Nanobody substitutions against a Bacteroidales TerB family tellurite resistance protein

Target, the TerB family protein: MKVNLNDYFKDFDGQPLRINNEPQIVGHIVAQCLFNGTSIRPSGNQQTDTDKKLRAYRLCMQIMDAEGEIDITAEDAVLIKEAVSGLTPGCYSQVVKLIER

Starting nanobody (VHH): EVQVVESGGGLVQPGGSLRLSCAASGFTSPFSDRLLAWYRQAPGNQHERVAIISSGGSADYRDSVKGRFTISRDNAKNTGYLQMNSLKSEDTAVYYCATPRGLRGFLRPDELYWGQGTQVTVSS

Predicted complex (target, then binder):
Amino acid sequence: MKVNLNDYFKDFDGQPLRINNEPQIVGHIVAQCLFNGTSIRPSGNQQTDTDKKLRAYRLCMQIMDAEGEIDITAEDAVLIKEAVSGLTPGCYSQVVKLIER
Amino acid sequence: EVQVVESGGGLVQPGGSLRLSCAASGFTSPFSDRLLAWYRQAPGNQHERVAIISSGGSADYRDSVKGRFTISRDNAKNTGYLQMNSLKSEDTAVYYCATPRGLRGFLRPDELYWGQGTQVTVSS
Repeated sequence: MKVNLNDYFKDFDGQPLRINNEPQIVGHIVAQCLFNGTSIRPSGNQQTDTDKKLRAYRLCMQIMDAEGEIDITAEDAVLIKEAVSGLTPGCYSQVVKLIER
Repeated sequence: EVQVVESGGGLVQPGGSLRLSCAASGFTSPFSDRLLAWYRQAPGNQHERVAIISSGGSADYRDSVKGRFTISRDNAKNTGYLQMNSLKSEDTAVYYCATPRGLRGFLRPDELYWGQGTQVTVSS
């Protein structure tokens, strides 16, 4: 599936969401969530968890290196949704909307 | 080949208006997927971003131009625009259209594709 993450998160009023007076790009936040992995739940299986870390890192790099749309698998979409599950309802839903169109 | 070409600059009196255009082509990604920015540089100064528009059409502006400048895009024509109203002498600069290479190092000058620029001169 193809997704474009080169858009701003929007605040409640529909304006670019600002943190420290800088508008926040969806792809930047998604990539950070994948890199840090704080919302990615371990399975309890060491091999599965190690493979998941590598997938998250590679997907993070793919997003950061993209000049436009990226082509992601259904498995990648699930990992992105998990990675961003700690965001606010508004930001989470905006990510899901871009992935699922 | 990547090409970013600005046009529409010129000499204008204070309080006047100009509309700049940016034709972008040669990218592997469609124009509609890209962020687009306008920068300016006056002699002796560094480049400064004046406006940016997301792929979805949301815009952000430098405080000194907010309310006077409007960035827009026409994805069907692969063209971006900067409408500049209520121009002041301090707006005199070369204006550049730019687009990020990717999200790594986002908006740093060395991470942008740049045009050659178009001169805007505001003088009585």

The site is made mostly of target loops, around N4 to K10, P16 to I25 and A66 to E69, with helical residues such as H28, M64 and D65 alongside. At the start, the binder's CDR1 lies against target N4, N6 and E67 to E69, CDR2 against N6 to Y8 and R18, and CDR3 against I25 and the helices. Numbering is sequential along each chain and follows no antibody scheme. Every structure, gain, loss and neutral result here is a computational estimate, with nothing measured.

Design 1. The starting nanobody is the first working design, and the substitution is D to N at position 33 in CDR1. The aspartate hydrogen-bonds to target N4, N6 and the E69 backbone, close to E69's negative charge. The change is predicted to be neutral and is not kept. N33 still bonds to N4 and N6 but not to E69, so relief of repulsion may be offset by lost contact.

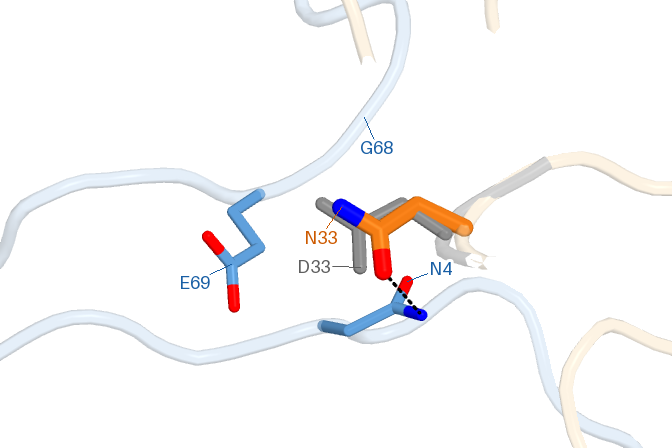
D to N at position 33 near target N4, G68 and E69, with the old side chain gray, the new one orange and target residues blue. Dashes in these pictures mark polar contacts in a single prediction; a bond that most other predictions lack is treated as absent in the text.

Design 2. S to T at position 54 in CDR2 comes with R to G at position 104 in CDR3. S54 hydrogen-bonds to target D7 and rests on Y8, while R104 pairs with the M64 backbone and forms a salt bridge with D65. The design comes out behind in the prediction. The binder cannot be placed reliably, and neither substitution can be singled out.

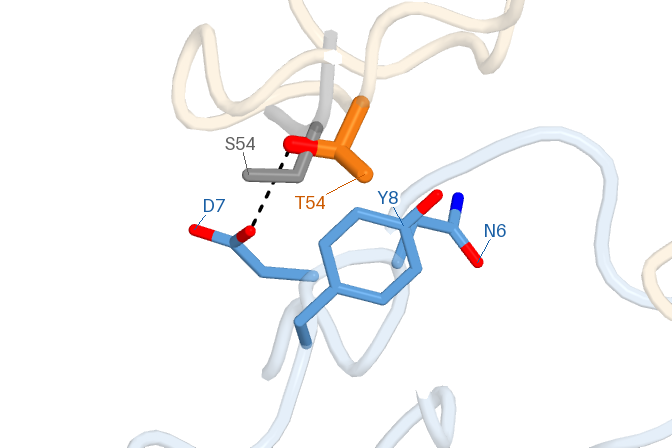
S to T at position 54, with target N6, D7 and Y8.

Design 3. CDR2 takes S to T at position 55 and A to T at position 59. S55 hydrogen-bonds to the backbone of target N6, and A59 only grazes P16. Together the substitutions are expected to hurt. The modelled arrangement is too uncertain to show why.

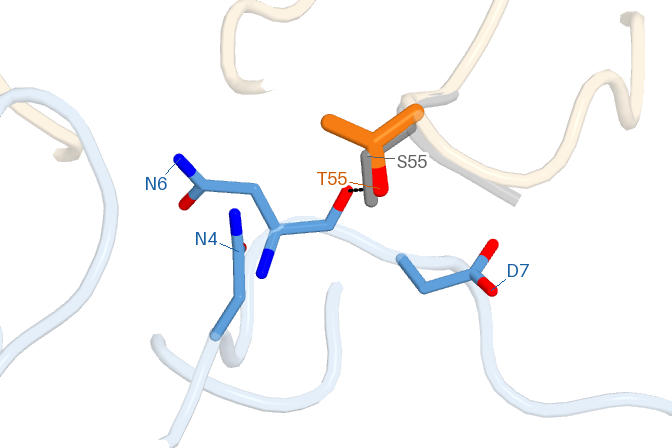
S to T at position 55, with target N4, N6 and D7.

Design 4. S to M at position 54 removes the hydroxyl that bonds to target D7. The prediction is essentially unchanged, and serine stays. Methionine spreads over target N6, D7, Y8 and I25, and binder S58 picks up a bond to D7, but binder D33 and S55 lose backbone hydrogen bonds. Added packing and lost bonds plausibly cancel.

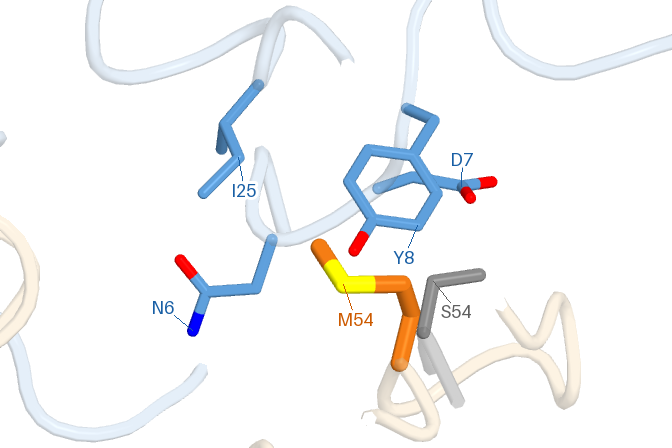
S to M at position 54, with target N6, D7, Y8 and I25.

Design 5. S to V at position 54 puts a branched, nonpolar side chain where serine meets target D7 and Y8. It comes out level in the prediction and is set aside. Valine touches both residues without the hydrogen bond, suggesting that serine's bond to D7 contributes little.

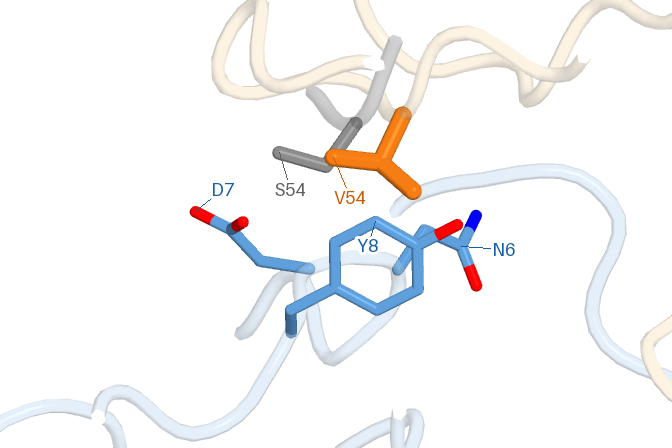
S to V at position 54, with target N6, D7 and Y8.

Design 6. S to D at position 54 is paired with L to P at position 107 in CDR3. The serine sits on target D7 and Y8, and the leucine has no lasting target contact. The result is a predicted gain, and this becomes the working design. D54 forms a salt bridge with target K10 and bonds to the Y8 backbone, while binder I52 settles on Y8 and binder S55 bonds to D7. These contacts may outweigh repulsion from D7. P107 has no steady partner here, but this design cannot separate the two substitutions.

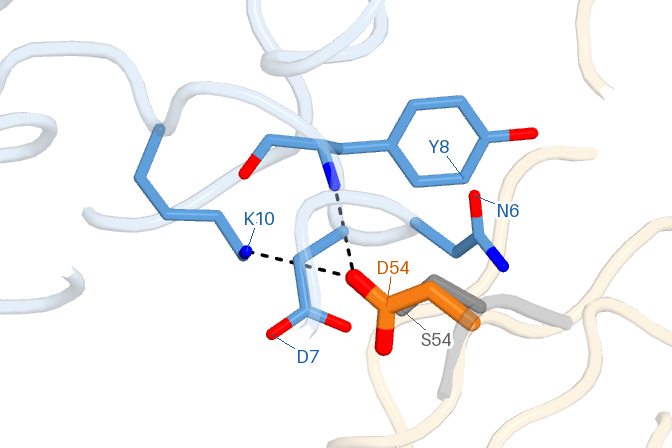
S to D at position 54, with target N6, D7, Y8 and K10.

Design 7. D to N at position 33 now comes with S to H at position 55. D33 contacts target N4, N6, G68 and E69, and S55 hydrogen-bonds to N4 and D7. The pair is predicted to destabilize the complex. H55 lies across N4, N6 and D7, but N33 keeps only a backbone bond to N4, and binder S29 and R34 lose their bonds to the target E67 backbone. The bulkier histidine may displace CDR1, though it is not tested alone.

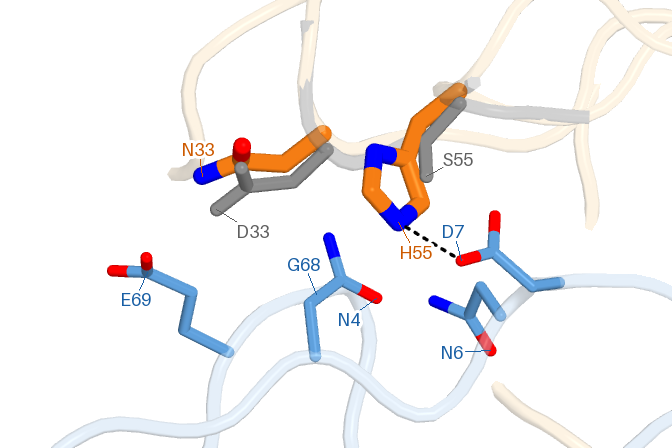
D to N at position 33 and S to H at position 55, with target N4, N6, D7, G68 and E69.

Design 8. D to E at position 54 lengthens the acid that engages target K10 and the Y8 backbone. This is predicted to be deleterious. Glutamate makes the same contacts, yet binder S58 loses its packing on K10 and binder R104 its backbone bond to M64. The extra methylene may fit only if the binder shifts.

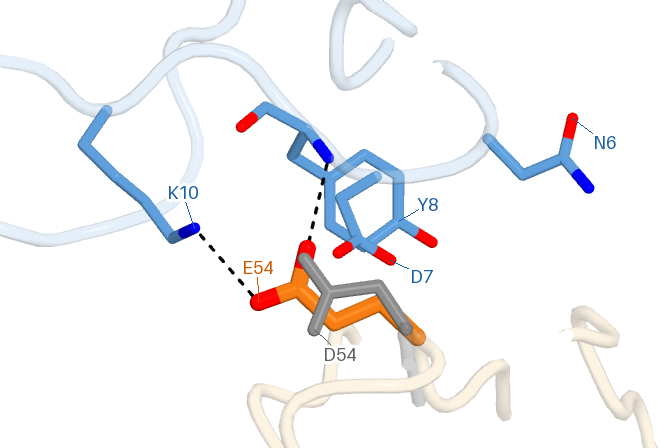
D to E at position 54, with target N6, D7, Y8 and K10.

Design 9. R to S at position 108 replaces a CDR3 arginine that has no persistent target contact. The design comes out ahead in the prediction, and S108 is carried forward. Serine has no steady partner either. Elsewhere, binder R34 trades a bond to the target E67 backbone for packing on that residue, and other contacts lapse. None of this explains the gain.

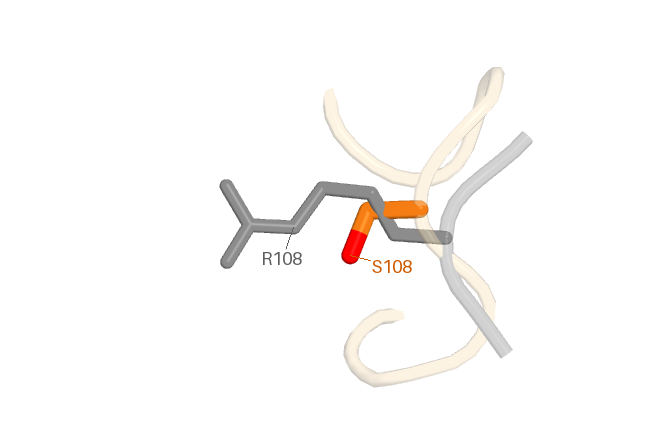
R to S at position 108, with no target residue near enough to draw.

Design 10. L to I at position 35 alters a CDR1 side chain resting on target N6. A predicted loss follows. Isoleucine reaches both N6 and I25, while backbone hydrogen bonds to N6 and D7 rearrange. Branching nearer the backbone may strain the local fit, but the contacts give no clear cause.

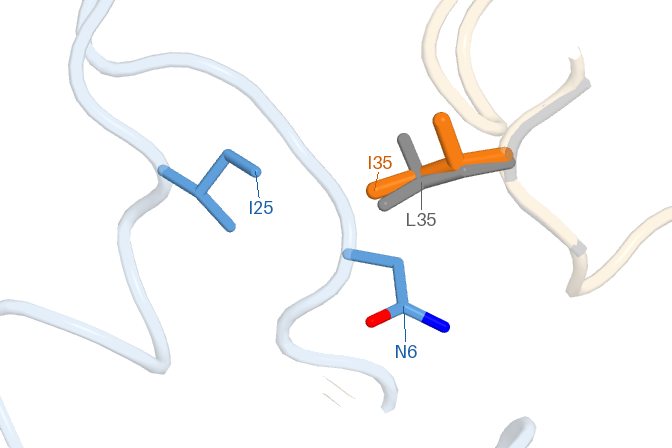
L to I at position 35, with target N6 and I25.

Design 11. R to N at position 34 replaces the CDR1 arginine that lies against target E67 and forms a salt bridge with it. The substitution is predicted to destabilize the complex strongly. No dependable binding geometry emerges. A short, neutral amide cannot supply the salt bridge, which probably accounts for part of the loss.

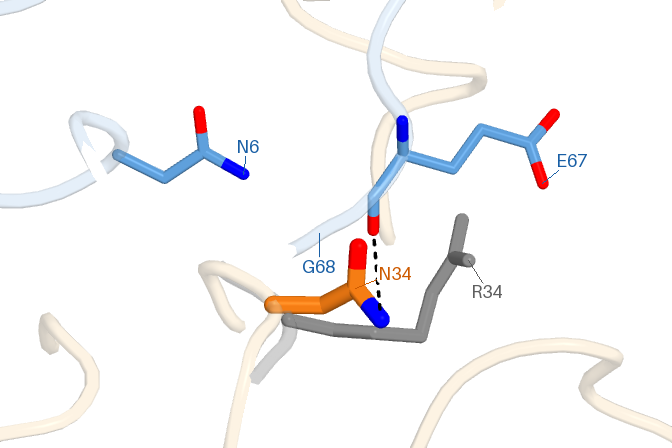
R to N at position 34, with target N6, E67 and G68.

Design 12. R to K at position 34 accompanies S to E at position 58 in CDR2. R34 pairs with target E67, and S58 hydrogen-bonds to target K10. The design falls far behind in the prediction. Lysine retains the E67 salt bridge, while E58 touches K10 without forming one. Charge alone may be insufficient at 34, or another acid near binder D54 may be unfavorable, and the two effects cannot be separated.

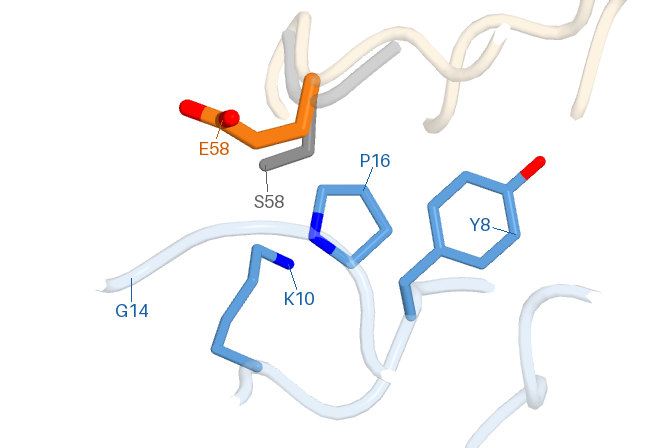
S to E at position 58, with target Y8, K10, G14 and P16.

Design 13. D to Q at position 33 is combined with L to Y at position 103 in CDR3. D33 contacts target N4 and G68, while L103 nestles among N6, G27, I63 and M64 and pairs with the M64 backbone. The predicted loss is large. Q33 bonds to E69, and Y103 bonds to N4 and the backbones of L5 and G68 but loses M64. Tyrosine may be too large or polar for the leucine's niche, although Q33 could share the cost.

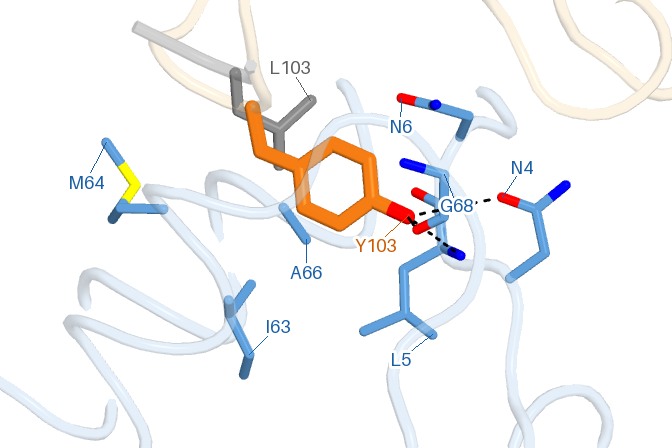
L to Y at position 103, with target N4, L5, N6, I63, M64, A66 and G68.

Design 14. L to Y at position 112 changes a CDR3 residue with no regular target partner. It is predicted to be beneficial and joins the working design. The tyrosine likewise makes no steady contact, but binder L35, S58 and D60 gain packing on target I25, K10 and P16, respectively. An indirect effect through loop shape is possible.

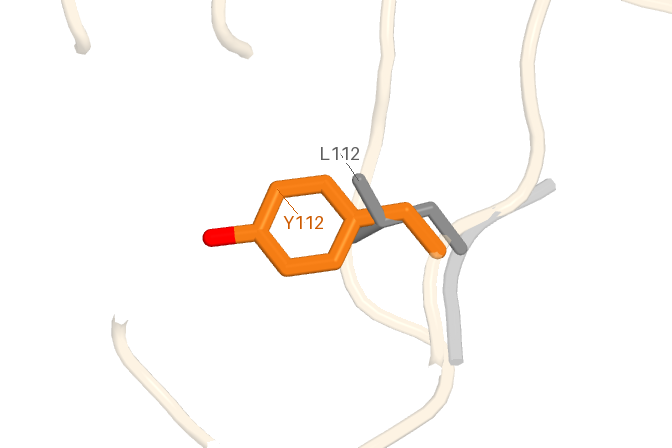
L to Y at position 112, with no target residue near enough to draw.

Design 15. D to S at position 54 restores the starting residue in place of the acid that engages target K10 and Y8. This is expected to hurt considerably. Serine bonds to D7 again, but the K10 salt bridge and Y8 backbone bond disappear, as do binder S55's bonds to D7. Made alone, this reversal shows that D54 matters in the working design, probably through that network.

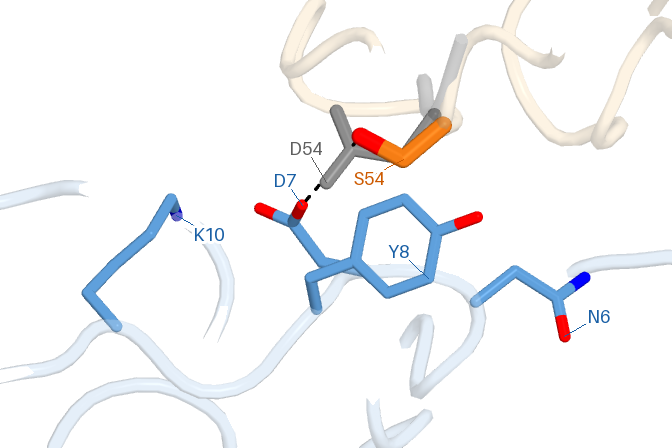
D to S at position 54, with target N6, D7, Y8 and K10.

Design 16. P to M at position 107 replaces a proline that now rests against target E22. The outcome is a large predicted loss. Methionine only brushes target H28, and binder L103 loses its packing there. Proline's rigid ring may hold CDR3 in a shape that suits the site.

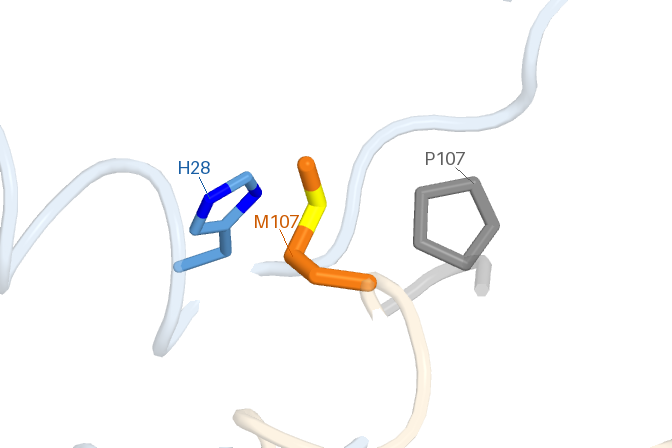
P to M at position 107, with target H28 and the old binder overlaid on the new pose.

Design 17. R to K at position 104 keeps the charge of a residue that contacts target M64 and forms a salt bridge with D65. It is predicted to be deleterious. Lysine merely skims M64, with neither the backbone bond nor the salt bridge, so arginine's reach and broad guanidinium group appear to matter.

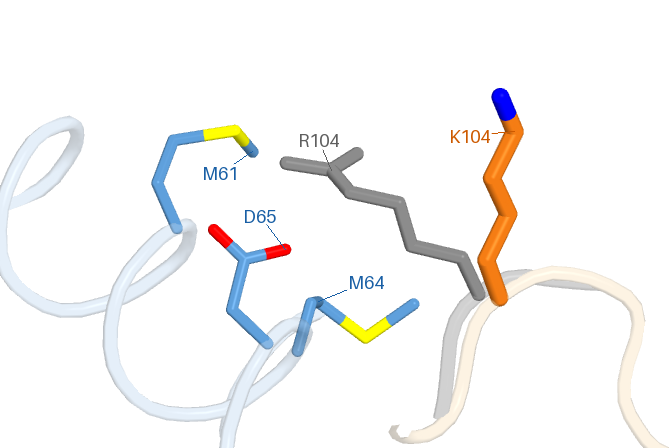
R to K at position 104, with target M61, M64 and D65.

Design 14 is the best overall, far ahead of the start in the prediction and with a confidently modelled interface. It carries S to D at position 54, L to P at position 107, R to S at position 108 and L to Y at position 112.

Final nanobody: EVQVVESGGGLVQPGGSLRLSCAASGFTSPFSDRLLAWYRQAPGNQHERVAIIDSGGSADYRDSVKGRFTISRDNAKNTGYLQMNSLKSEDTAVYYCATPRGLRGFPSPDEYYWGQGTQVTVSS

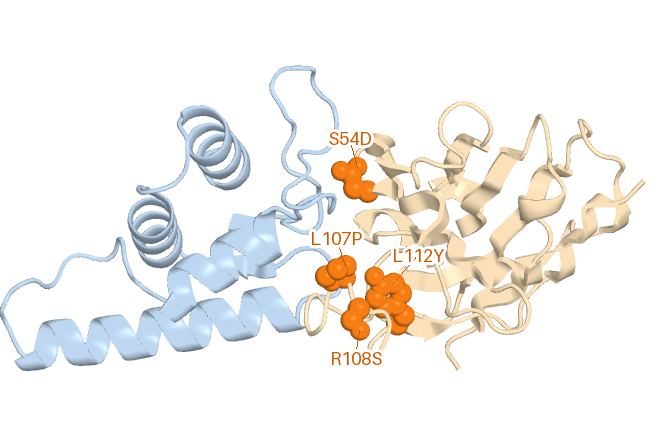
The whole final complex, with the target pale blue, the binder pale orange and side chains that differ from the start as orange spheres.

The predictions favor a binder that matches this target's charges with side chains of suitable length: aspartate at 54 for target K10 and the Y8 backbone, and arginines at 34 and 104 for target E67 and D65. Binder R49 pairs with target E22, and binder D60 and D63 with target R18, though these positions are untested. For nonpolar contact, the favored design sets L35 and F106 on target I25, and L103 among target N6, I25, G27, H28 and M64. In CDR3, the predictions also prefer proline at 107, serine at 108 and tyrosine at 112, the last two without steady target contact.

They disfavor glutamate or a return to serine at 54, asparagine at 34, isoleucine at 35, lysine at 104 and methionine at 107. Larger residues at 55, 58 and 103 also merit caution, though they appear only in paired substitutions. On this surface, neither conserving a charge nor adding contacts guarantees a predicted gain.